# Sequence changes in a nanobody against a phospholipase D-like domain-containing protein

The target is a phospholipase D-like domain-containing protein, and the binder is a nanobody. Every structure and every statement about binding below comes from computational prediction, not from measurement. Residues are numbered sequentially along each chain as shown, not by an antibody scheme.

Target sequence: MSRGRRIDDILQPLTRQSYQYFLGNGLHTLGLLGWILSQTGRADVWVSTFSTSDAFCSGFLNLRKKGLIEKASLVADLKASRKTMQLAKLMSSCFDNVYLAQNHSKIVLVQNERWTVSVISSQNQTYGDRAECTMVTTSQQAFLDLYTGLDKIIKKSVDLNGLFERVASKDRGRGEAHDDSGGDFRPFGY

Starting nanobody sequence: DVQLVESGGGLVQPGGSLRLSCAYSGSIYLVENTDWYRQAPGKERELVAGIGIGSGGYADSTNYADSVKGRFTISRDSAKNTVYLQMNSLKPEDTAVYYCNAGVLRHFERYDYWGQGTQVTVSS

Predicted structure:
């Protein structure tokens, strides 16, 4: 089990291997993201997952506070909407955009001027102790294919940014969300 | 921001050859595709050739207008951030300003950029 092992003992530097795989315990996506960003520097990050957790979001925020994240987006599954809303304040601090969609993919995309990095994992951005399969690649082709797929998914999604803003502001009294030109929308279950 | 600079145009006799270059500079990120267009006086701008990142594990994808197939070859040198258009067996009908256009994925958004153009004149 690689909990407490350095990721350098599991994976090669991004400059040395364009595709890498790991099947086992202890390679958590948040730690992997930090390890990626330590090599790429400041980058845009897009996370796609079924659901997420307080711990993942708090760690993500720490990476952001370190200046390692430029623009950040999250796609989570519609069935995780109640959990996502429970974390709304933390989510708005972590991500510039949050989407809910029919989404069971578990992907992290990292991009800046020099790097395109893609992570495909069996792991949600939640807590877990199971053996997981992870692939990391710097292939521009893989990145573009995955981005194109995610972009199609979000075009059919519910954009929560306006809702997060209402919740965070304590609100603007937007209980009557029928009108308007503000891009407002009704929360799920109404 | 991204800038595209075309070069390699000039005057050439029918049957001759030229090699155009499109060099990217600036905040490039990921170039998804690069296309060459041309516009002759009094005509609409038309696609000549394109090259893009292949999907599904394939190598770069290329396409060509019917009028240039077999005579023009598009290629990419990613290390130099440059796309080339090799133009062989040039005809007077190939006389035009040639522009490159690049689709760029930056900050998870797609953008198009155009160069200023380079003149190709095929004349006896």
């Amino acid at each position: 089990m690689s909990r407490g092992r350095r990721i350098d003992d599991i994976l090669q530097p991004l400059t040395r291997q364009s595709y890498q795989y790991f099947l086992g315990n202890g390679l958590h996506t948040l730690g992997l993201l930090g390890w990626i960003l330590s090599q790429t520097g400041r980058a845009d990050v897009w996370v796609s997952t079924f659901s997420t957790s307080d711990a993942f979001c708090s760690g993500f925020l720490n990476l952001r506070k370190k200046g390692l994240i430029e623009k950040a987006s999250l796609v989570a599954d519609l069935k995780a909407s109640r959990k996502t809303m429970q974390l709304a304040k933390l989510m708005s601090s972590c991500f510039d955009n949050v989407y809910l969609a029919q989404n069971h993919s578990k992907i992290v995309l990292v991009q800046n001027e020099r790097w395109t990095v893609s992570v495909i994992s069996s792991q949600n951005q939640t807590y877990g102790d199971r053996a997981e399969c992870t692939m990391v690649t710097t292939s521009q082709q893989a990145f573009l294919d995955l981005y194109t797929g995610l972009d199609k998914i979000i075009k059919k999604s519910v954009d929560l940014n306006g809702l997060f803003e209402r919740v965070a502001s304590k609100d603007r009294g937007r209980g009557e969300a029928h009108d308007d030109s503000g891009g407002d929308f009704r929360p799920f279950g109404y | 921001d991204v800038q595209l600079v075309e070069s390699g145009g000039g005057l050439v006799q029918p049957g001759g050859s030229l090699r155009l270059s499109c060099a990217y500079s600036g905040s490039i990120y990921l170039v998804e595709n690069t296309d060459w267009y041309r516009q002759a006086p009094g005509k609409e701008r038309e696609l000549v050739a394109g090259i893009g990142i292949g999907s599904g594990g394939y190598a770069d994808s290329t396409n060509y207008a019917d009028s240039v197939k077999g005579r023009f070859t598009i290629s990419r040198d990613s290390a130099k951030n440059t796309v080339y258009l090799q133009m062989n067996s040039l005809k007077p009908e190939d006389t035009a300003v040639y522009y490159c256009n690049a689709g760029v994925l930056r900050h998870f958004e797609r953008y198009d950029y155009w160069g200023q153009g380079t003149q190709v004149t095929v004349s006896s």

## 1. I53→Y + G56→H + R106→H

The first mutant changes two CDR2 residues and one in CDR3, and its predicted binding is weaker than that of the starting design, which remains the current lead. I53 lies against Q141 and L144 of the target. Y53 keeps both contacts and adds a hydrogen bond to Q140. H56 retains the backbone hydrogen bond to D145, and position 106 only grazes Q111 in either form. The contacts therefore do not explain the loss; one possibility is that the polar tyrosine suits L144 less well than isoleucine does.

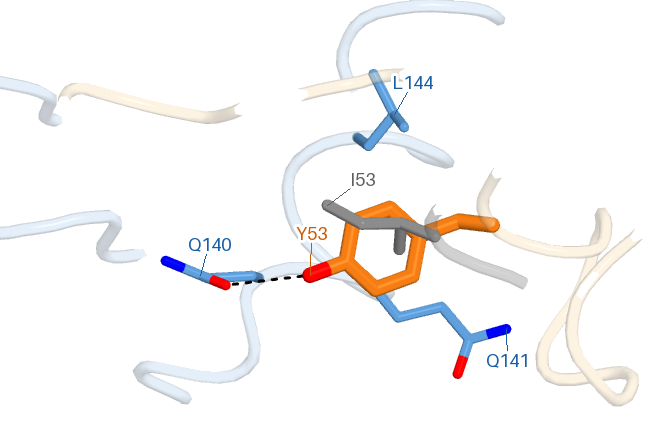
Close-up of I53→Y, with the old side chain in gray, the new one in orange and target residues Q140, Q141 and L144 in blue. In every panel, a dashed line is a polar contact in that particular model; the discussion ignores those that don't recur across predictions.

## 2. E32→Y + G52→R + D112→N

This mutant combines substitutions in CDR1, CDR2 and CDR3, and its predicted binding is stronger than the lead's, so all three are carried forward. E32 places a charged side chain against the target's L144. Y32 touches the same leucine with an aromatic ring, probably a better match for a nonpolar neighbor. Neither R52 nor N112 makes a lasting contact with the target, and F108 loses its contact with F143. The three changes arrive together, so the gain cannot be assigned to Y32 alone.

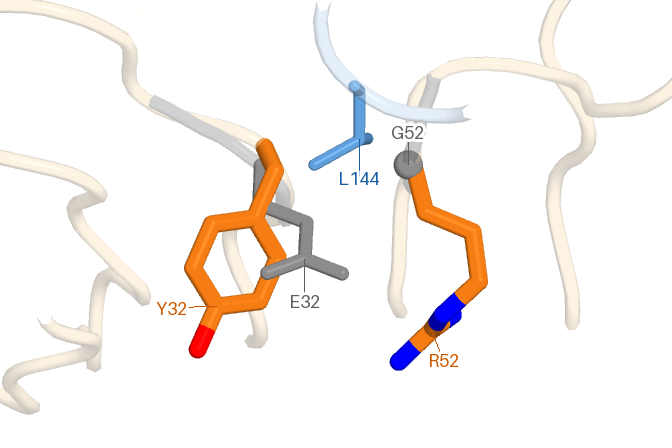
Close-up of E32→Y and G52→R, with target residue L144.

## 3. H107→N + F108→L

Two neighboring CDR3 residues change here, and predicted binding is far weaker; the lead stands. In the lead, H107 hydrogen-bonds to D44 through both backbone and side chain and also contacts K71. N107 still touches D44 but loses those bonds and K71, gaining a backbone hydrogen bond to Q111. F108 sits among D44, V45, W46, L109 and Y147, whereas L108 reaches only W46 and Y147, though its backbone bond to Y147 survives. Leucine, smaller and not aromatic, probably fills this site less well, but the share of each substitution is unresolved.

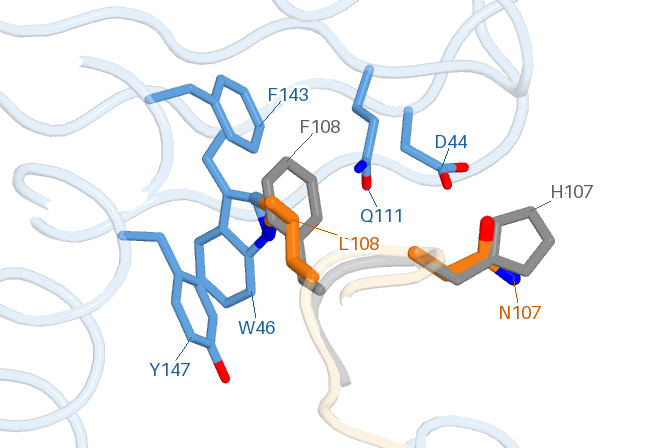
Close-up of F108→L and H107→N, with the old binder laid onto the new pose and target residues D44, W46, Q111, F143 and Y147.

## 4. F108→Y + R110→M

With both substitutions in CDR3, this mutant has far weaker predicted binding than the lead and is set aside. The model finds no reliable placement for it, so its new contacts cannot be read. What is at stake is clear from the lead: F108 rests among largely nonpolar residues, and R110 touches Y147 and hydrogen-bonds to T148. Tyrosine brings a polar hydroxyl to the first site, and methionine removes the charge from the second; either change could plausibly hurt.

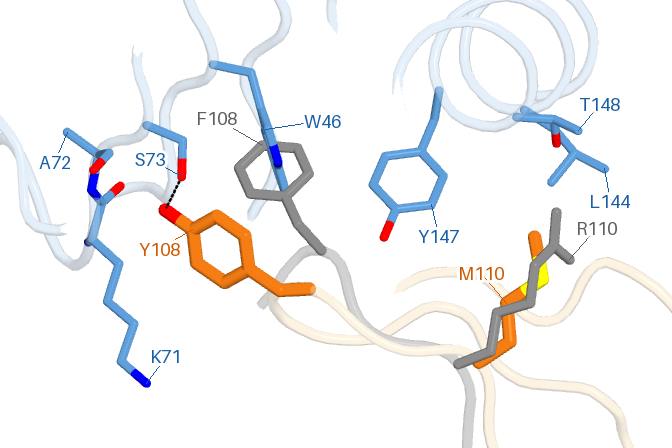
Close-up of F108→Y and R110→M, with target residues W46, K71, A72, S73, L144, Y147 and T148.

## 5. Y29→N + F108→R

This mutant pairs a CDR1 substitution with one in CDR3. Its predicted binding is far weaker, and the lead is unchanged. Again the binder's position is too uncertain for its contacts to be trusted. Y29 normally lies against Q111, N112 and E113, while F108 occupies the site around V45, W46 and L109. A charged arginine is likely to be a poor substitute for phenylalanine among those nonpolar side chains, although the loss of the tyrosine ring at position 29 may contribute.

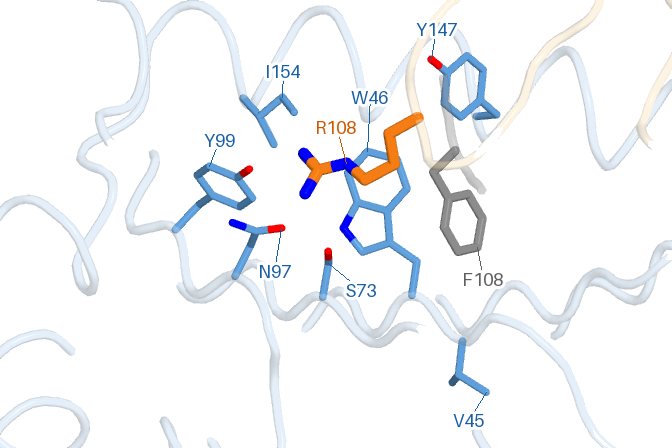
Close-up of F108→R, with the mutant laid onto the earlier design's pose and target residues V45, W46, S73, N97, Y99, Y147 and I154.

## 6. I53→L + L105→G

One CDR2 residue and one CDR3 residue change, and predicted binding drops far below the lead's, which is kept. No dependable pose emerges. In the lead, L105 covers F143 and Y147 and forms a backbone hydrogen bond to Q111. Glycine has no side chain with which to cover the two aromatic residues, a likely source of trouble. I53→L is a much milder exchange of one nonpolar side chain for another, but this mutant alone does not separate the two.

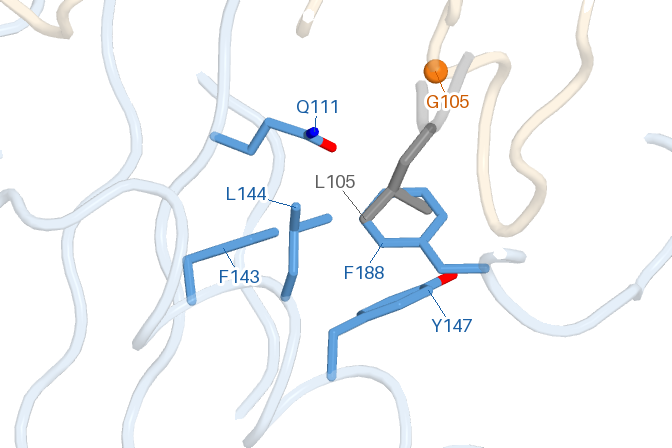
Close-up of L105→G, with target residues Q111, F143, L144, Y147 and F188.

## 7. Y29→F + S55→N + Y58→L

This mutant alters CDR1 once and CDR2 twice; its predicted binding is far weaker, and the lead remains in place. F29 still contacts Q111, N112 and E113, and L58 keeps the backbone hydrogen bond to Q141. The visible change is at position 55, where serine hydrogen-bonds to D145 and asparagine merely brushes it. Losing that bond may matter, as may losing the tyrosine hydroxyl at position 29, but the contacts do not fully account for so large a drop.

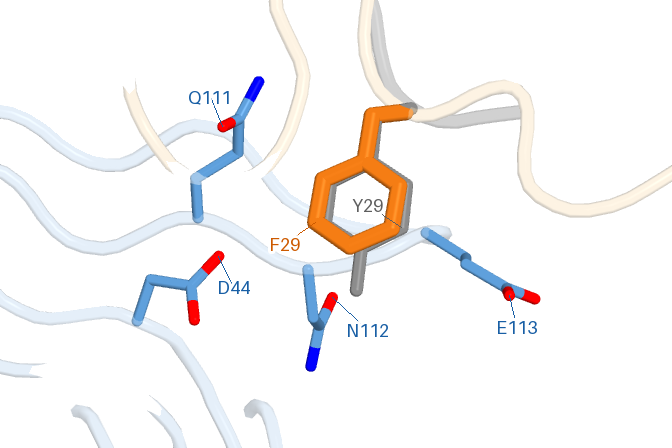
Close-up of Y29→F, with target residues D44, Q111, N112 and E113.

## 8. G56→V + R106→K

Here a CDR2 glycine becomes valine and a CDR3 arginine becomes lysine. Predicted binding is stronger, and the mutant becomes the current lead. V56 gains contacts with Q141 and A142 while preserving the backbone hydrogen bond to D145, and neighboring S55 adds a backbone hydrogen bond to Q141. K106, like R106, has only a glancing contact with Q111. The nonpolar valine beside A142 is the likelier contributor, though the two substitutions are not tested separately.

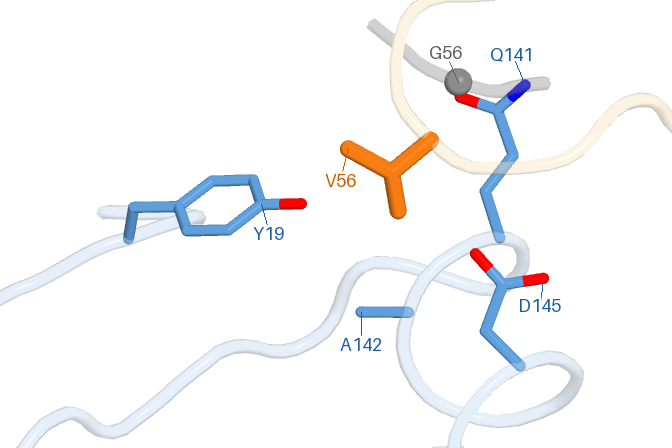
Close-up of G56→V, with target residues Y19, Q141, A142 and D145.

## 9. Y29→I + Y58→D

Substitutions in CDR1 and CDR2 leave this mutant with far weaker predicted binding than the new lead, which is retained. The binder moves in the model. I29 has only marginal contact with Q111, N112 and E113, and D58 loses the backbone hydrogen bond to Q141. The hydrogen bonds from S27 to E113 and from the S55 backbone to Q141 disappear too. Isoleucine lacks both the ring and the hydroxyl of tyrosine, which may explain part of the loss beside these polar residues.

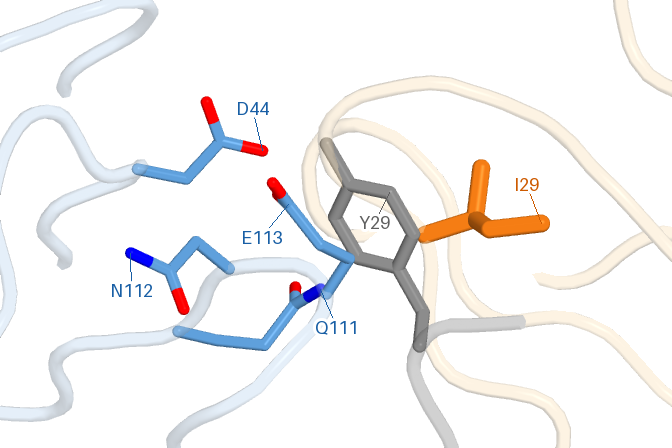
Close-up of Y29→I, with target residues D44, Q111, N112 and E113.

## 10. I53→F + R110→E

This mutant changes CDR2 and CDR3, and its predicted binding is far weaker; the lead is not replaced. Its placement is too unsure to yield new contacts. R110 in the lead touches Y147 and hydrogen-bonds to T148. Glutamate reverses the charge there, a probable handicap since D151 lies close enough to pair with R110 in the starting design. The bulkier F53 may also play a part.

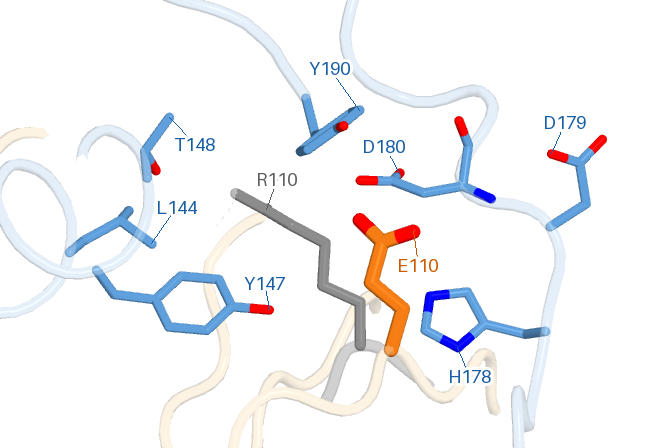
Close-up of R110→E, with the mutant laid onto the earlier design's pose and target residues L144, Y147, T148, H178, D179, D180 and Y190.

## 11. I53→L + Y58→L + V104→I

Two CDR2 substitutions and one in CDR3 leave predicted binding essentially unchanged, and the lead is kept. L53 holds Q141 and L144 and adds Q140. L58 keeps the backbone hydrogen bond to Q141, a bond that does not depend directly on the side chain. Residue 104 has no stable target contact in either form, while L30 gains one with T116. Leucine at position 53 appears tolerable, which shifts suspicion in trial 6 toward L105→G.

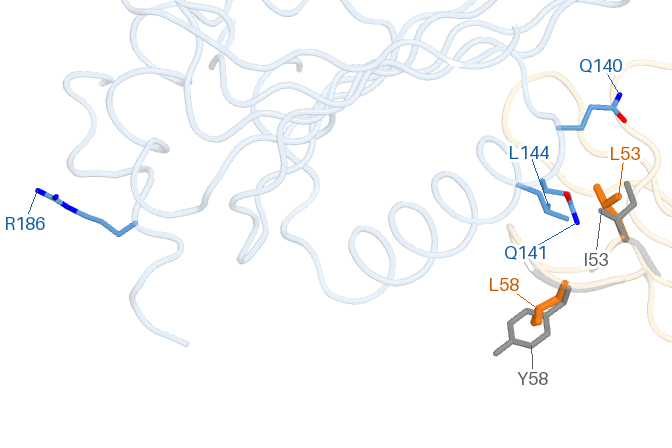
Close-up of I53→L and Y58→L, with target residues Q140, Q141, L144 and R186.

## 12. Y32→M + I53→D + R110→F

One substitution falls in each CDR, and the mutant's predicted binding is far weaker than the lead's, which stays. The model does not settle on a credible pose. Y32 and I53 both contact L144 in the lead, so a charged aspartate at position 53 is probably unfavorable. Phenylalanine at position 110 also gives up the arginine's charge and its means of hydrogen-bonding to T148. The three effects cannot be disentangled.

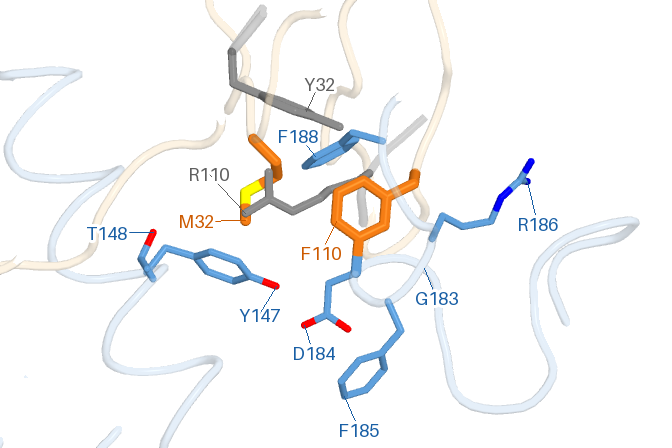
Close-up of R110→F and Y32→M, with target residues Y147, T148, G183, D184, F185, R186 and F188.

## 13. S27→A + R52→M

With one change in CDR1 and one in CDR2, predicted binding is about equal to the lead's, and the lead is retained. S27 hydrogen-bonds to E113; A27 loses that bond but still rests against the same glutamate. Neither R52 nor M52 has a lasting target contact. The serine's hydrogen bond therefore seems to contribute little, unless the change at position 52 offsets its loss.

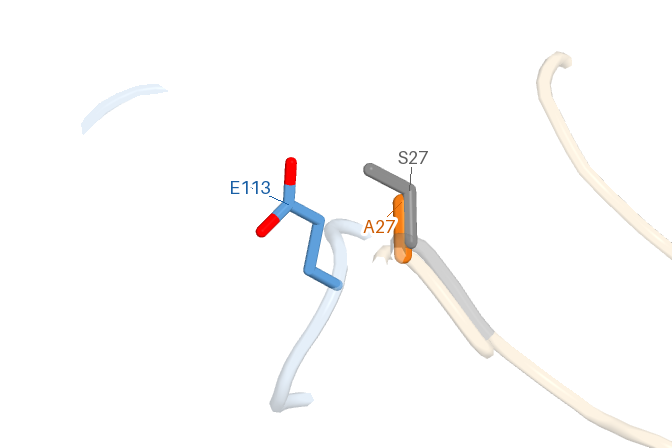
Close-up of S27→A, with target residue E113.

## 14. R52→G + I53→L

Both substitutions are in CDR2, and predicted binding again matches the lead's closely, so nothing is carried forward. Position 52 stays free of stable target contacts. L53 touches Q140 as well as Q141 and L144, just as in trial 11. The similar size and nonpolar character of leucine and isoleucine probably explain why they are interchangeable here.

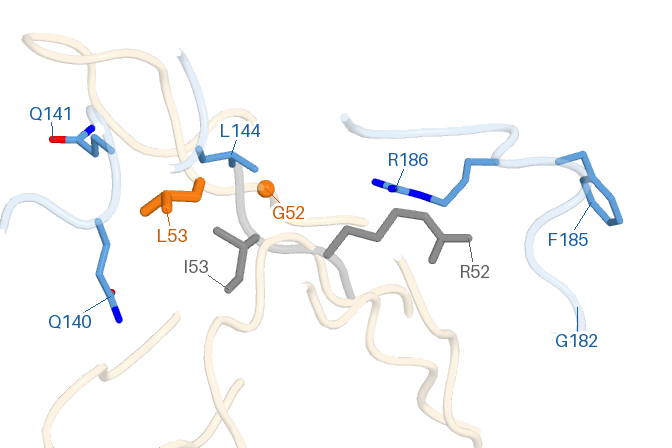
Close-up of I53→L and R52→G, with target residues Q140, Q141, L144, G182, F185 and R186.

## 15. Y29→T + E109→Y + R110→K

This mutant changes CDR1 once and CDR3 twice. Its predicted binding is far weaker, leaving the lead in place. The modelled binder moves, and T29 only skims E113 and Q140. K110 keeps the positive charge but loses the hydrogen bond to T148 and most of its contact with Y147; position 109 has only slight contact before and after. H107 also loses its backbone bond to D44 and its contact with K71. The small threonine probably cannot replace the tyrosine ring, but the shift blurs individual causes.

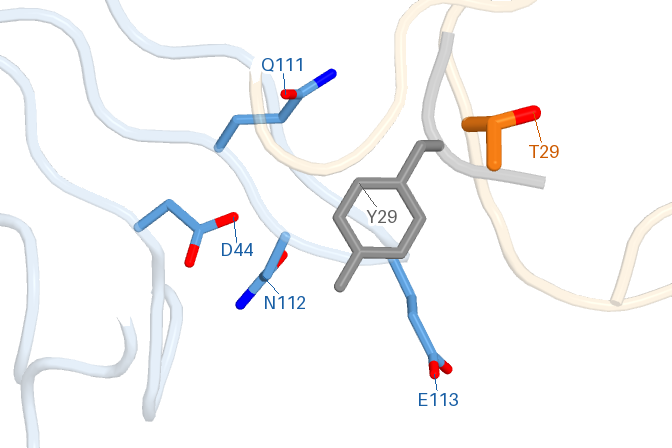
Close-up of Y29→T, with target residues D44, Q111, N112 and E113.

## 16. I53→Y + R110→H + Y111→N

The last mutant has one CDR2 and two CDR3 substitutions, and its predicted binding is far weaker than the lead's. No trustworthy pose is available. Y111 has no stable target contact in the lead, so the contacts give no direct reason to blame its replacement. Histidine is smaller than arginine and less reliably charged, which may weaken the contacts with Y147 and T148; Y53 also appears in the weaker mutant of trial 1.

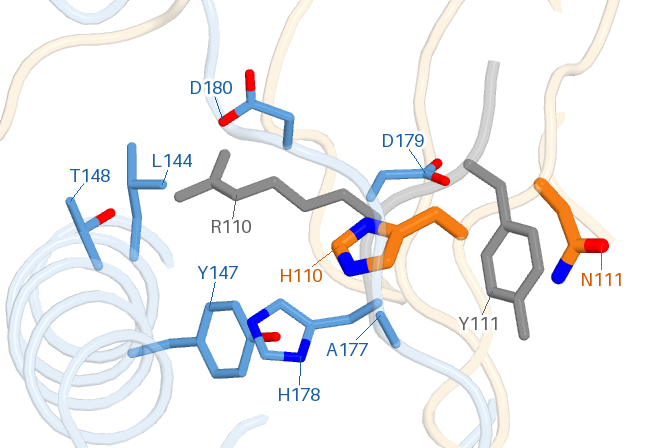
Close-up of R110→H and Y111→N, with target residues L144, Y147, T148, A177, H178, D179 and D180.

## The final design and what the target favors

The best design overall is the mutant from trial 8, which combines E32→Y, G52→R, G56→V, R106→K and D112→N. Its predicted binding is far stronger than that of the starting nanobody.

Final nanobody sequence: DVQLVESGGGLVQPGGSLRLSCAYSGSIYLVYNTDWYRQAPGKERELVAGIRIGSVGYADSTNYADSVKGRFTISRDSAKNTVYLQMNSLKPEDTAVYYCNAGVLKHFERYNYWGQGTQVTVSS

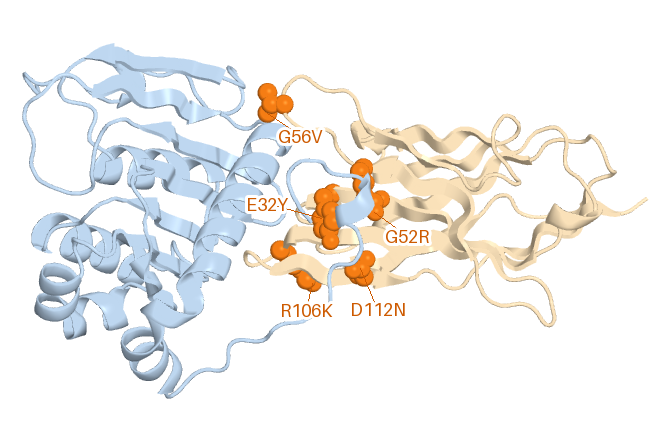
The whole final complex, with the target in pale blue, the binder in pale orange and the side chains that differ from the start shown as orange spheres.

The predictions favor a CDR3 centered on F108, whose aromatic side chain sits among the target's D44, V45, W46, L109 and Y147. Leucine, tyrosine and arginine there all accompany large losses, though always with a second substitution. Beside it, L105 offers a nonpolar side chain to F143 and Y147, and H107 bonds to D44; each is best kept, with the caution that neither is tested alone. R110 contacts Y147 and T148, and none of its five replacements, lysine included, appears in a mutant that holds its predicted binding.

In CDR1, tyrosine is the safest choice at position 29, facing Q111, N112 and E113, since all four alternatives coincide with large losses. Y32 is a reasonable partner for L144. In CDR2, position 53 calls for isoleucine or leucine against Q141 and L144; tyrosine, phenylalanine and aspartate appear only in weaker mutants. Valine at position 56 suits Q141 and A142, and S55 is best left in place for its bonds to Q141 and D145.

Other positions seem more forgiving. S27→A, Y58→L and changes at position 52 all occur in mutants that match the lead, although aspartate at position 58 is less promising. The predictions thus advise against placing charge or excess polarity in the nonpolar sites, trimming the side chains that fill them, or replacing R110.